Engineer: The target is a YcaO domain-containing protein, with this sequence: MTLMDVLVDFALTGRIGPLNCGMSLAEAEALLGPGRPHPAHILKGPDIDGYPYSWAGLRLVVAQRAVSGIWIDLWPGSTAGLPPLVLPDSESFDATVLREELIAALDTAGCRHAVNSTLTFGQQSSLITQPADVCAVFSLPGRDNHVPHRDRHYLDVMHKHTVGA

The starting binder is a nanobody, numbered sequentially along its chain: QLQLVESGGGLVQPGGSLRLSCEASGFTSDFEAMGWYRQAPGKQRELVAFIIPHDRTNYADSVKGRFTISRDNAKNTVYLQMNSLRPEDTAIYYCATSFWPLGTREEDYDYWGKGTPVTVSS

Modelled complex:
């Protein structure tokens, strides 16, 4: 299973393997081990809603003790990786994904998508998949990102939220 | 108390420069995203610039090339260097921060400053 396989499956389903919005945090931690709490859990209390727990580049947003959002942090040159449950062999992890590469993979998989205008701004672009409502966000590389195509958009993050759920 | 305090606003002639600062107090961790918004009288508040992890920056087209956002994580401070100011830059400038690594949606920002006025008079 490649990183692209994980991203396309997430784009199609809104899930990452057994991880889904609506599952309890306890169920997620049973699968992943304990997550690193976001600083808001320290500053505002451990039960504060709407902030994530992290496992490497995976974040699960928690509200009312249940997963309300799933985030995969990807940016050119990232070595953060993903937990083994998501990507078993991350020793050769390469998070460098061109916007065109993701779109081609989505098209090959028959995944419908549209421009996400709410996250498209300046040097940033975004798409949202249908019906899963997964957002992908892309931007030009920063000055310290050493990538071959500095005038192209690269994948920064893929995420899904279930607002109000 | 978690607070954002903007400073550096004021009155300036067209073509002048100002440096806005936004200092966060009461935080023990670095912000993921930090941004500047502005609101002119009678207008909707608009995103001016944001900075996210690994010093990746983004600017509204109207300010690109004239404004520079930067941050000093040791001081929990974000800056907006504004050069070649124009009358249309007149607005109240708000600092905003997020514990999220995305900075494009206004609703993603957790904390907002009270604003600092900038007037560019011709």
């Amino acid at each position: 299973m490649t990183l692209m396989d994980v991203l396309v499956d997430f784009a199609l389903t809104g899930r990452i393997g057994p991880l889904n919005c609506g599952m309890s945090l306890a169920e997620a931690e049973a699968l992943l081990g304990p997550g690193r709490p976001h600083p808001a859990h320290i500053l505002k209390g451990p039960d504060i809603d709407g902030y994530p727990y992290s496992w490497a580049g995976l974040r699960l947003v928690v509200a009312q003790r249940a997963v309300s959002g799933i985030w995969i942090d990807l940016w050119p040159g990232s070595t953060a990786g993903l937990p083994p449950l998501v990507l078993p062999d991350s020793e050769s992890f390469d998070a460098t994904v061109l916007r065109e590469e993701l779109i081609a993979a989505l098209d090959t998989a028959g995944c419908r998508h549209a421009v996400n205008s709410t996250l498209t701004f300046g040097q940033q672009s975004s798409l949202i998949t249908q019906p899963a409502d997964v957002c992908a966000v892309f931007s030009l590389p920063g000055r310290d990102n050493h990538v071959p195509h500095r005038d192209r958009h690269y994948l920064d993050v893929m995420h899904k939220h279930t607002v109000g759920a | 108390q978690l607070q954002l305090v903007e400073s550096g606003g004021g009155l300036v002639q067209p073509g002048g420069s100002l440096r806005l600062s936004c200092e966060a107090s009461g935080f023990t961790s670095d912000f993921e995203a930090m941004g500047w918004y502005r609101q002119a009288p009678g207008k909707q508040r608009e995103l001016v610039a944001f900075i996210i992890p690994h010093d990746r920056t983004n600017y509204a087209d109207s300010v690109k090339g004239r404004f520079t956002i930067s941050r000093d994580n040791a001081k929990n401070t974000v800056y907006l260097q504004m050069n070649s100011l124009r009358p249309e830059d007149t607005a109240i400038y708000y600092c905003a921060t997020s514990f999220w690594p995305l900075g494009t949606r206004e609703e993603d920002y957790d904390y907002w400053g009270k604003g600092t006025p900038v007037t560019v008079s011709s």

Analyst: Every structure and binding effect discussed here is computed, and none has been measured.

Engineer: True or false: Trp100Val is predicted to weaken the nanobody's binding.

Analyst: True, it is predicted to bind more weakly, so the starting sequence remains the working design. Trp100 in CDR3 lies against the target's Val61 and Trp71. The mutant cannot be placed reliably, but valine is probably too small to cover that hydrophobic surface.

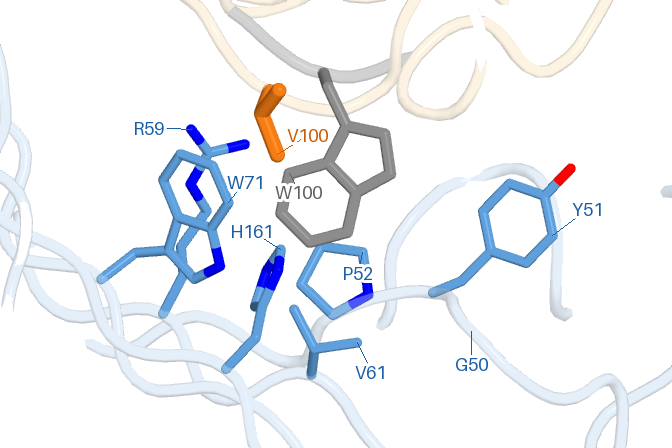
Trp100Val, with the old side chain gray, the new one orange and target residues, including Tyr51, Val61 and Trp71, blue. Throughout, dashed lines are the polar contacts of just the one model drawn; the text counts only contacts that most of the models share.

Engineer: Is the Asn58Thr+Asp110Val mutant predicted to be the better binder?

Analyst: No, it is predicted to be worse, and both mutations are dropped. Asn58 in CDR2 hydrogen-bonds to the target backbone at Phe121 and Gln123, while Asp110 in CDR3 only grazes target Tyr51. Threonine may not reach that backbone, but the mutant's position is uncertain and either change could be responsible.

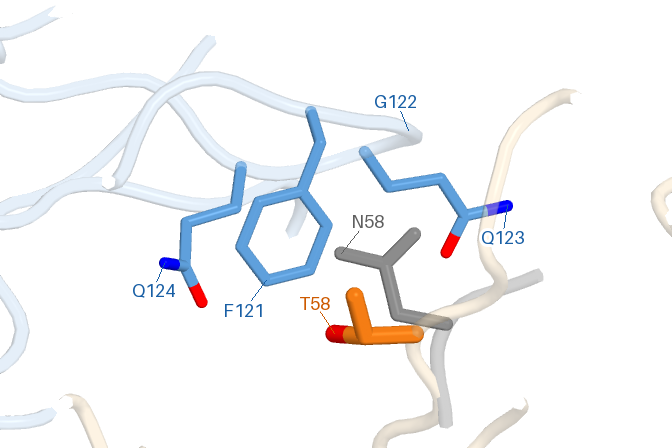
Asn58Thr beside target Phe121, Gly122, Gln123 and Gln124.

Engineer: What happens to binding when the nanobody carries Thr28Glu?

Analyst: Predicted binding stays about level, and the working design keeps threonine. Thr28 in CDR1 has no persistent contact with the target. Glutamate reaches target Leu43, but a charged side chain resting on a leucine seems to add little.

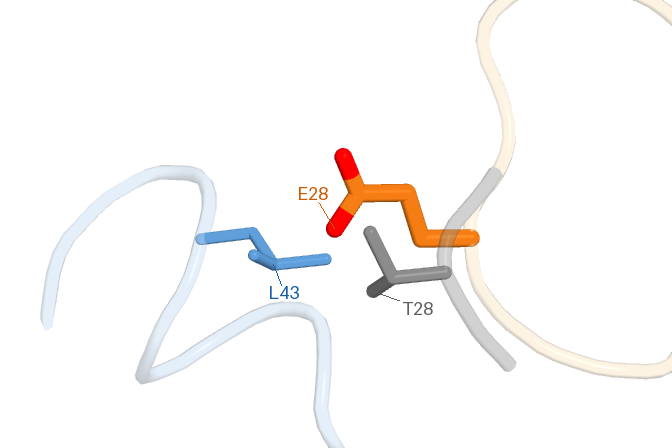
Thr28Glu beside target Leu43.

Engineer: Comment on whether Arg56Lys favours or disfavours binding.

Analyst: It strongly favours predicted binding, and this mutant becomes the working design. Arg56 in CDR2 touches target Gly142 and forms a salt bridge with Asp156. Lysine keeps both, meets target Trp75 and Pro141, and hydrogen-bonds to Ser139, Asn145 and the Leu140 backbone. The binder's Ile52 and Pro53 also settle against target Trp75. The slimmer side chain probably fits where arginine's broad guanidinium group sits awkwardly.

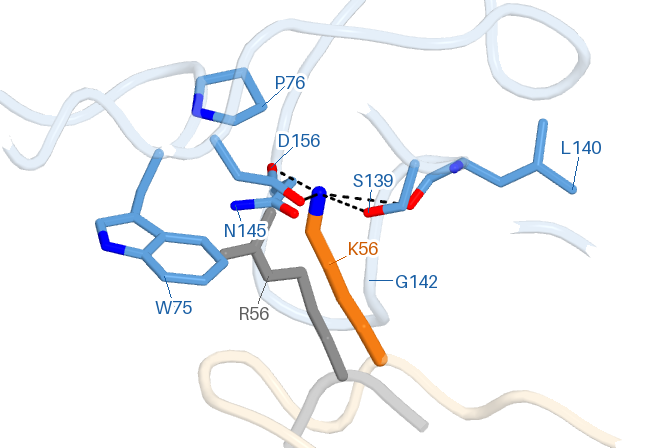
Arg56Lys among target Trp75, Ser139, Asn145 and Asp156.

Engineer: Does the His54Gly+Trp100Phe mutant bind more tightly than the working design in the predictions?

Analyst: No, it is expected to bind far less tightly and is set aside. His54 in CDR2 contacts target Trp75, Asp144 and Asn145, and the binder's Trp100 covers target Pro52, Val61 and Trp71. No dependable bound structure emerges for the mutant. Removing one ring and shrinking the other probably sacrifices buried surface, though their shares cannot be separated.

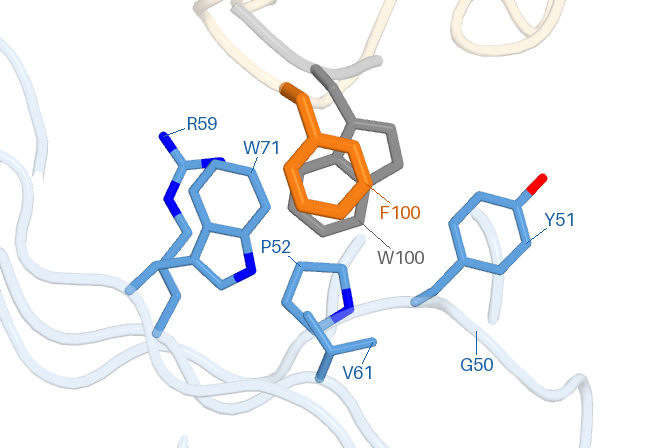
Trp100Phe beside target Pro52, Val61 and Trp71.

Engineer: How does Asp30Gly+His54Tyr affect recognition of the target?

Analyst: Predicted recognition improves, and both mutations join the working design. Asp30 in CDR1 has no stable contact, whereas glycine brushes target His38 and Pro39. Tyr54 keeps the histidine's contacts, including a backbone-to-backbone hydrogen bond with target Arg143, and adds one with Asp144. The binder's Phe27 also reaches target Ile42. Both loops may seat better, but neither mutation can be credited alone.

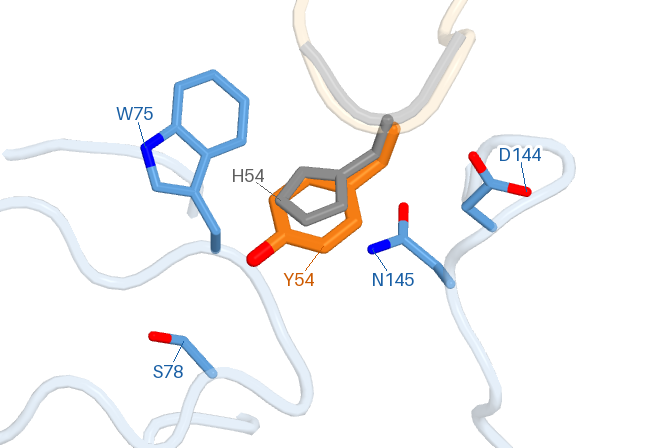
His54Tyr beside target Trp75, Asp144 and Asn145.

Engineer: True or false: Phe99Glu makes the nanobody a weaker predicted binder.

Analyst: True, computed binding is much weaker, so Phe99 stays. This CDR3 ring nestles against target His38, Ala40 and Tyr51. Glutamate retains only His38, and the binder's Phe27 loses target Pro39, Ile42 and Leu43. A carboxylate is probably a poor substitute for a ring on this largely nonpolar patch.

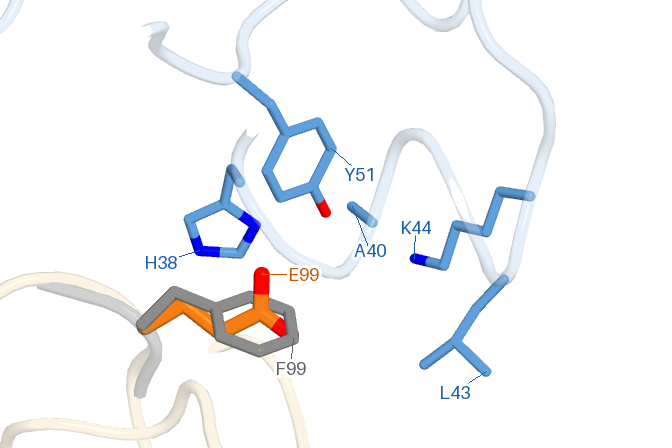
Phe99Glu near target His38, Ala40 and Tyr51.

Engineer: Is Gly30Asp+Thr104Tyr predicted to give a better binder?

Analyst: No, it is predicted to be far worse, and neither mutation is kept. Thr104 in CDR3 hydrogen-bonds to the backbone of target Thr118 and touches Leu119 and Phe121. Tyrosine keeps the packing but loses the bond. The restored Asp30 meets target Pro39, while the binder's Phe27 loses Pro39, Ile42 and Leu43. Crowding at 104 or a disturbed CDR1 could each contribute.

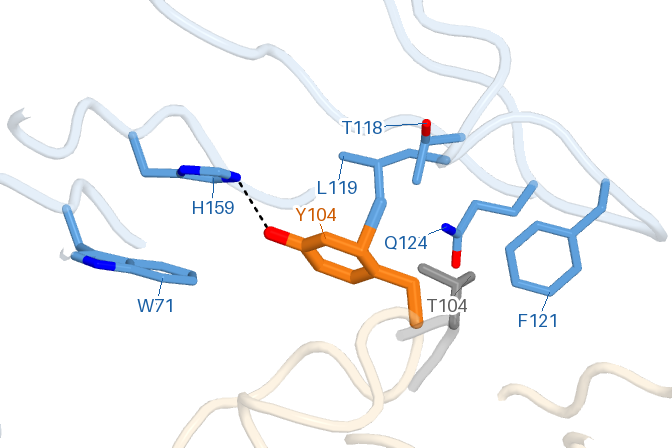
Thr104Tyr beside target Thr118, Leu119 and Phe121.

Engineer: What happens to binding with Leu102Asn?

Analyst: Modelled binding deteriorates sharply, so leucine stays. Leu102 in CDR3 sits among target Trp71, Leu119, Val137 and His159, with its backbone hydrogen-bonded to Gln124. Asparagine holds only Trp71, and the salt bridge from binder Glu32 to target Arg59 disappears too. Leucine and asparagine are similar in size, which suggests that this pocket needs hydrophobic character.

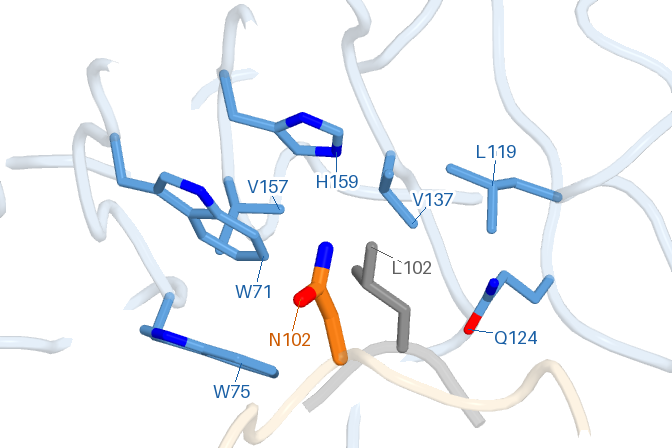
Leu102Asn among target Trp71, Leu119, Val137 and His159.

Engineer: Does Glu32Asp+Pro101Ala favour or disfavour binding?

Analyst: It heavily disfavours predicted binding and is not carried forward. In CDR1, Asp32 preserves the glutamate's salt bridge to target Arg59. In CDR3, Pro101 rests against target Trp71 and Trp75, whereas alanine scarcely reaches Trp71. Losing proline's packing and rigidity is a plausible cause, although the shorter acid may matter as well.

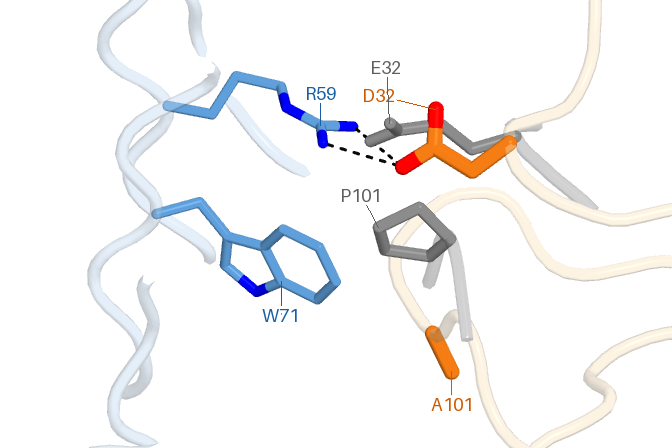
Glu32Asp+Pro101Ala near target Arg59 and Trp71, with the old binder laid onto the new pose.

Engineer: Is the Ile52Lys mutant expected to bind more tightly than the working design?

Analyst: Yes, it is predicted to bind more tightly, and it becomes the working design. Ile52 in CDR2 leans on target Trp75. Lysine instead forms a hydrogen bond with target Gln124 and a salt bridge with Asp156. These polar partners apparently outweigh the lost packing and the loss of binder Tyr54's backbone bonds to target Arg143 and Asp144.

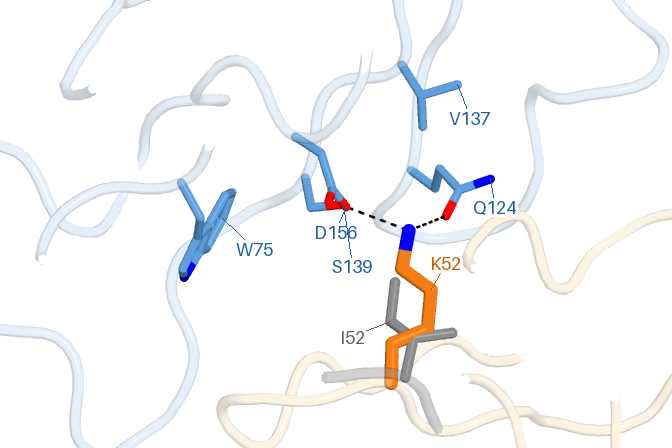
Ile52Lys near target Trp75, Gln124 and Asp156.

Engineer: Help me understand the effect of Leu102Glu on recognition.

Analyst: Predicted recognition suffers badly, and the working design is unchanged. Glutamate keeps the leucine's contact with target Leu119 and the backbone bond to Gln124, and even hydrogen-bonds to His159. However, it loses Trp71, and the binder's Phe27 leaves target Ile42 and Leu43. The new bond probably cannot repay the cost of burying a charge.

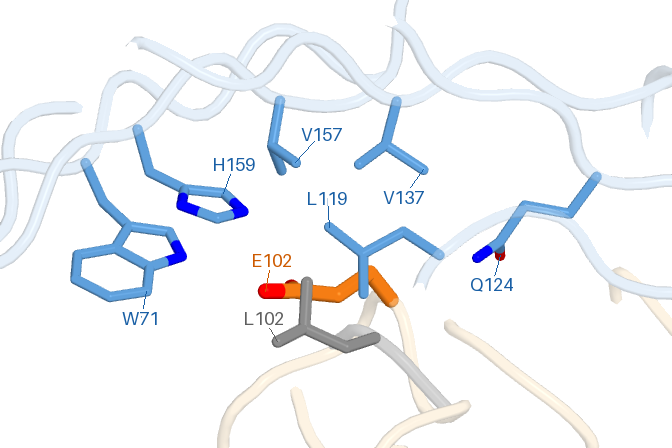
Leu102Glu among target Trp71, Leu119, Gln124 and His159.

Engineer: True or false: Phe50Met weakens predicted binding.

Analyst: True, the modelled binding is far weaker, so Phe50 is retained. This CDR2 ring spans target Phe121 and Gln124, while methionine touches only Phe121. The binder's framework residue Leu47 also loses its contact with Phe121. A flat, rigid ring seems to organise this patch better than a flexible chain, even a hydrophobic one.

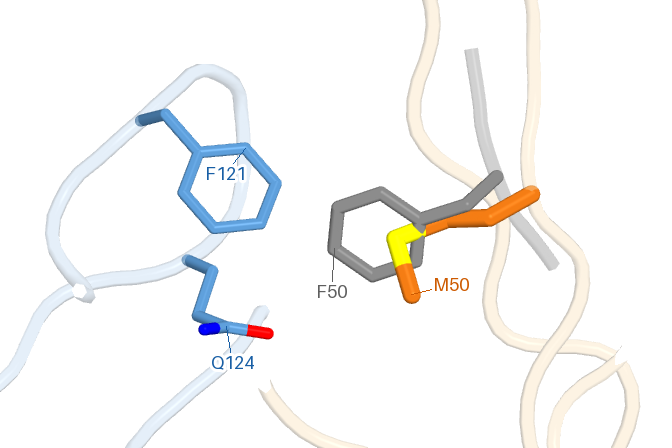
Phe50Met beside target Phe121 and Gln124.

Engineer: What happens when the binder carries Lys56Met?

Analyst: Binding is predicted to stay about level, and lysine remains. In the working design, Lys56 lies along target Trp75, Ser139 and Asp156, forming a salt bridge with the last. Methionine gives up the bridge but keeps those contacts and adds Pro76 and Gly142. Shape may therefore matter more than charge here, at least while binder Lys52 pairs with target Asp156.

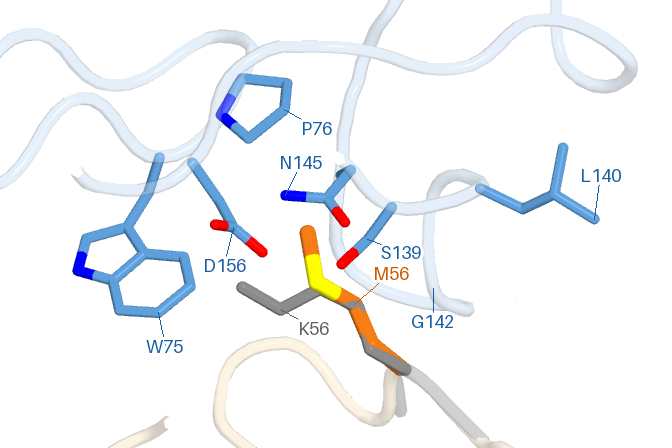
Lys56Met among target Trp75, Pro76, Ser139, Gly142 and Asp156.

Engineer: Comment on whether Thr104His favours or disfavours binding.

Analyst: It strongly disfavours computed binding, so threonine stays. Histidine keeps the hydrogen bond to the target's Thr118 backbone and the contacts with Leu119 and Phe121, so the local contacts do not explain the drop. Elsewhere, binder Ser29, Phe50 and Lys56 lose target Pro39, Gln124 and Ser139, respectively. The larger ring may shift how the nanobody sits.

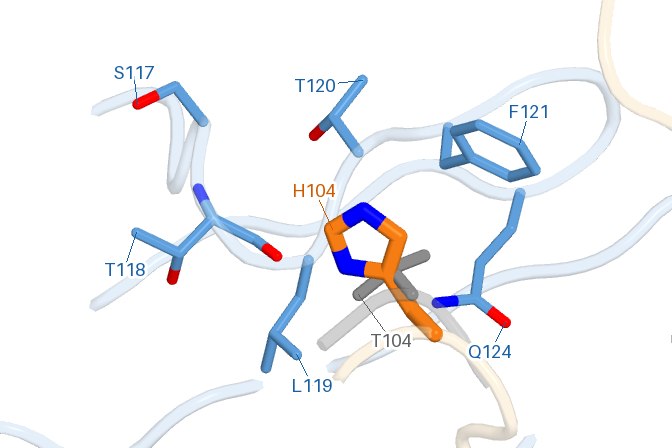
Thr104His beside target Thr118, Leu119 and Phe121.

Engineer: Does Lys56Arg give tighter predicted binding than the working design has?

Analyst: No, predicted binding is much looser, and the reversal is not kept. Arginine still pairs with target Asp156 and gains a hydrogen bond to Asn145, but it loses lysine's close fit against Trp75, Ser139 and Asp156. Since methionine is tolerated and arginine is not, the site seems to prefer a narrow, unbranched chain.

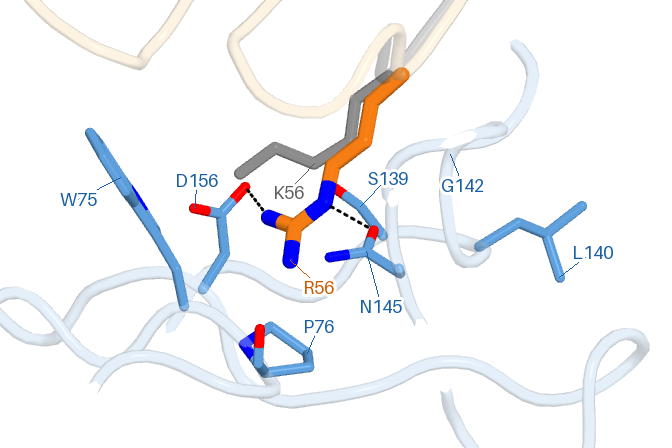
Lys56Arg among target Trp75, Ser139, Asn145 and Asp156.

Engineer: I wonder how Lys56Arg+Leu102Gly affects recognition.

Analyst: Recognition is predicted to suffer greatly, and the pair is dropped. Arg56 keeps target Trp75 and the Asp156 salt bridge but loses Ser139. Gly102 gives up target Trp71, Leu119 and the Gln124 bond, and only skims Val157. Arginine is already unfavourable alone, so this mutant cannot show what the glycine contributes.

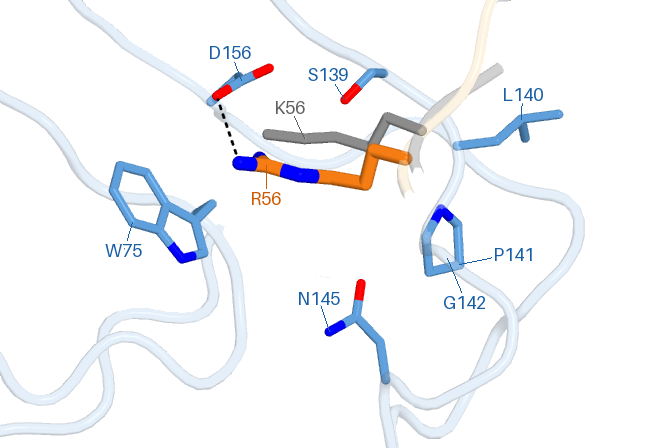
Lys56Arg in the double mutant, near target Trp75, Ser139 and Asp156.

Engineer: Is Leu102Gly on its own predicted to make a better binder?

Analyst: No, it is predicted to be far worse, so leucine stays. Glycine makes only faint contact with target Trp71 and loses both Leu119 and the backbone bond to Gln124. It probably leaves the pocket empty and loosens CDR3. Like asparagine and glutamate, it lacks leucine's hydrophobic bulk.

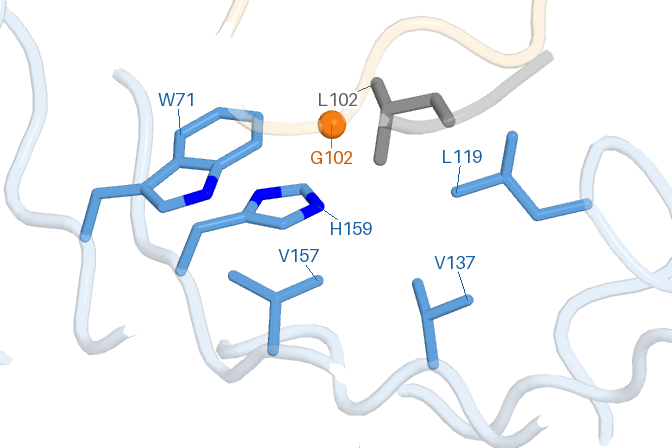
Leu102Gly among target Trp71, Leu119, Val137 and Val157.

Engineer: Which design ranks best overall?

Analyst: The working design carrying Asp30Gly+Ile52Lys+His54Tyr+Arg56Lys ranks best. It is predicted to bind far better than the start, and its interface is modelled with confidence. Its sequence is: QLQLVESGGGLVQPGGSLRLSCEASGFTSGFEAMGWYRQAPGKQRELVAFIKPYDKTNYADSVKGRFTISRDNAKNTVYLQMNSLRPEDTAIYYCATSFWPLGTREEDYDYWGKGTPVTVSS

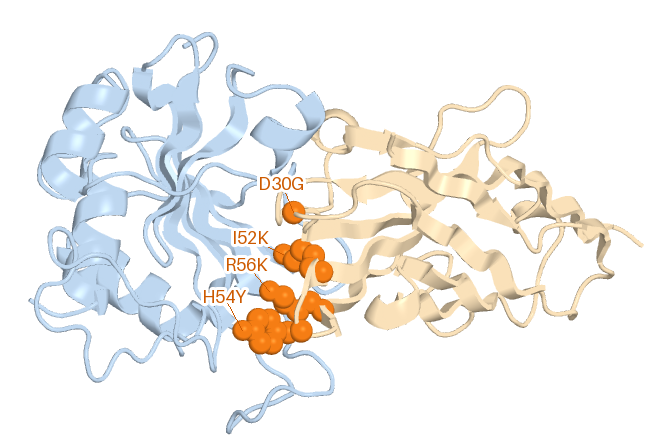
The whole final complex, with the target pale blue, the binder pale orange and side chains that differ from the start as orange spheres.

Engineer: What does this target want from a binder?

Analyst: The predictions favour a hydrophobic stretch in CDR3. That means an aromatic Phe99 against target His38 and Tyr51, a large Trp100 over Val61 and Trp71, and an aliphatic Leu102 between Trp71 and Leu119. The binder's Pro101 also meets target Trp71, though its effect is never isolated. Position 104 does best with a small threonine bonded to the target's Thr118 backbone.

In CDR2, they favour an aromatic Phe50 on target Phe121, a lysine at 52 reaching target Gln124 and Asp156, and a slender lysine or methionine at 56 beside target Trp75 and Ser139. The binder's Asn58 supplies hydrogen bonds to the target backbone, while its Gly30 and Tyr54 are supported only as a pair.

They argue against shrinking the hydrophobic CDR3 residues or making them polar, against replacing the ring at 50 with a flexible chain, and against arginine at 56 or a bulky ring at 104. An added contact or a preserved salt bridge is not enough to improve predicted binding when the side chain fits its surroundings poorly.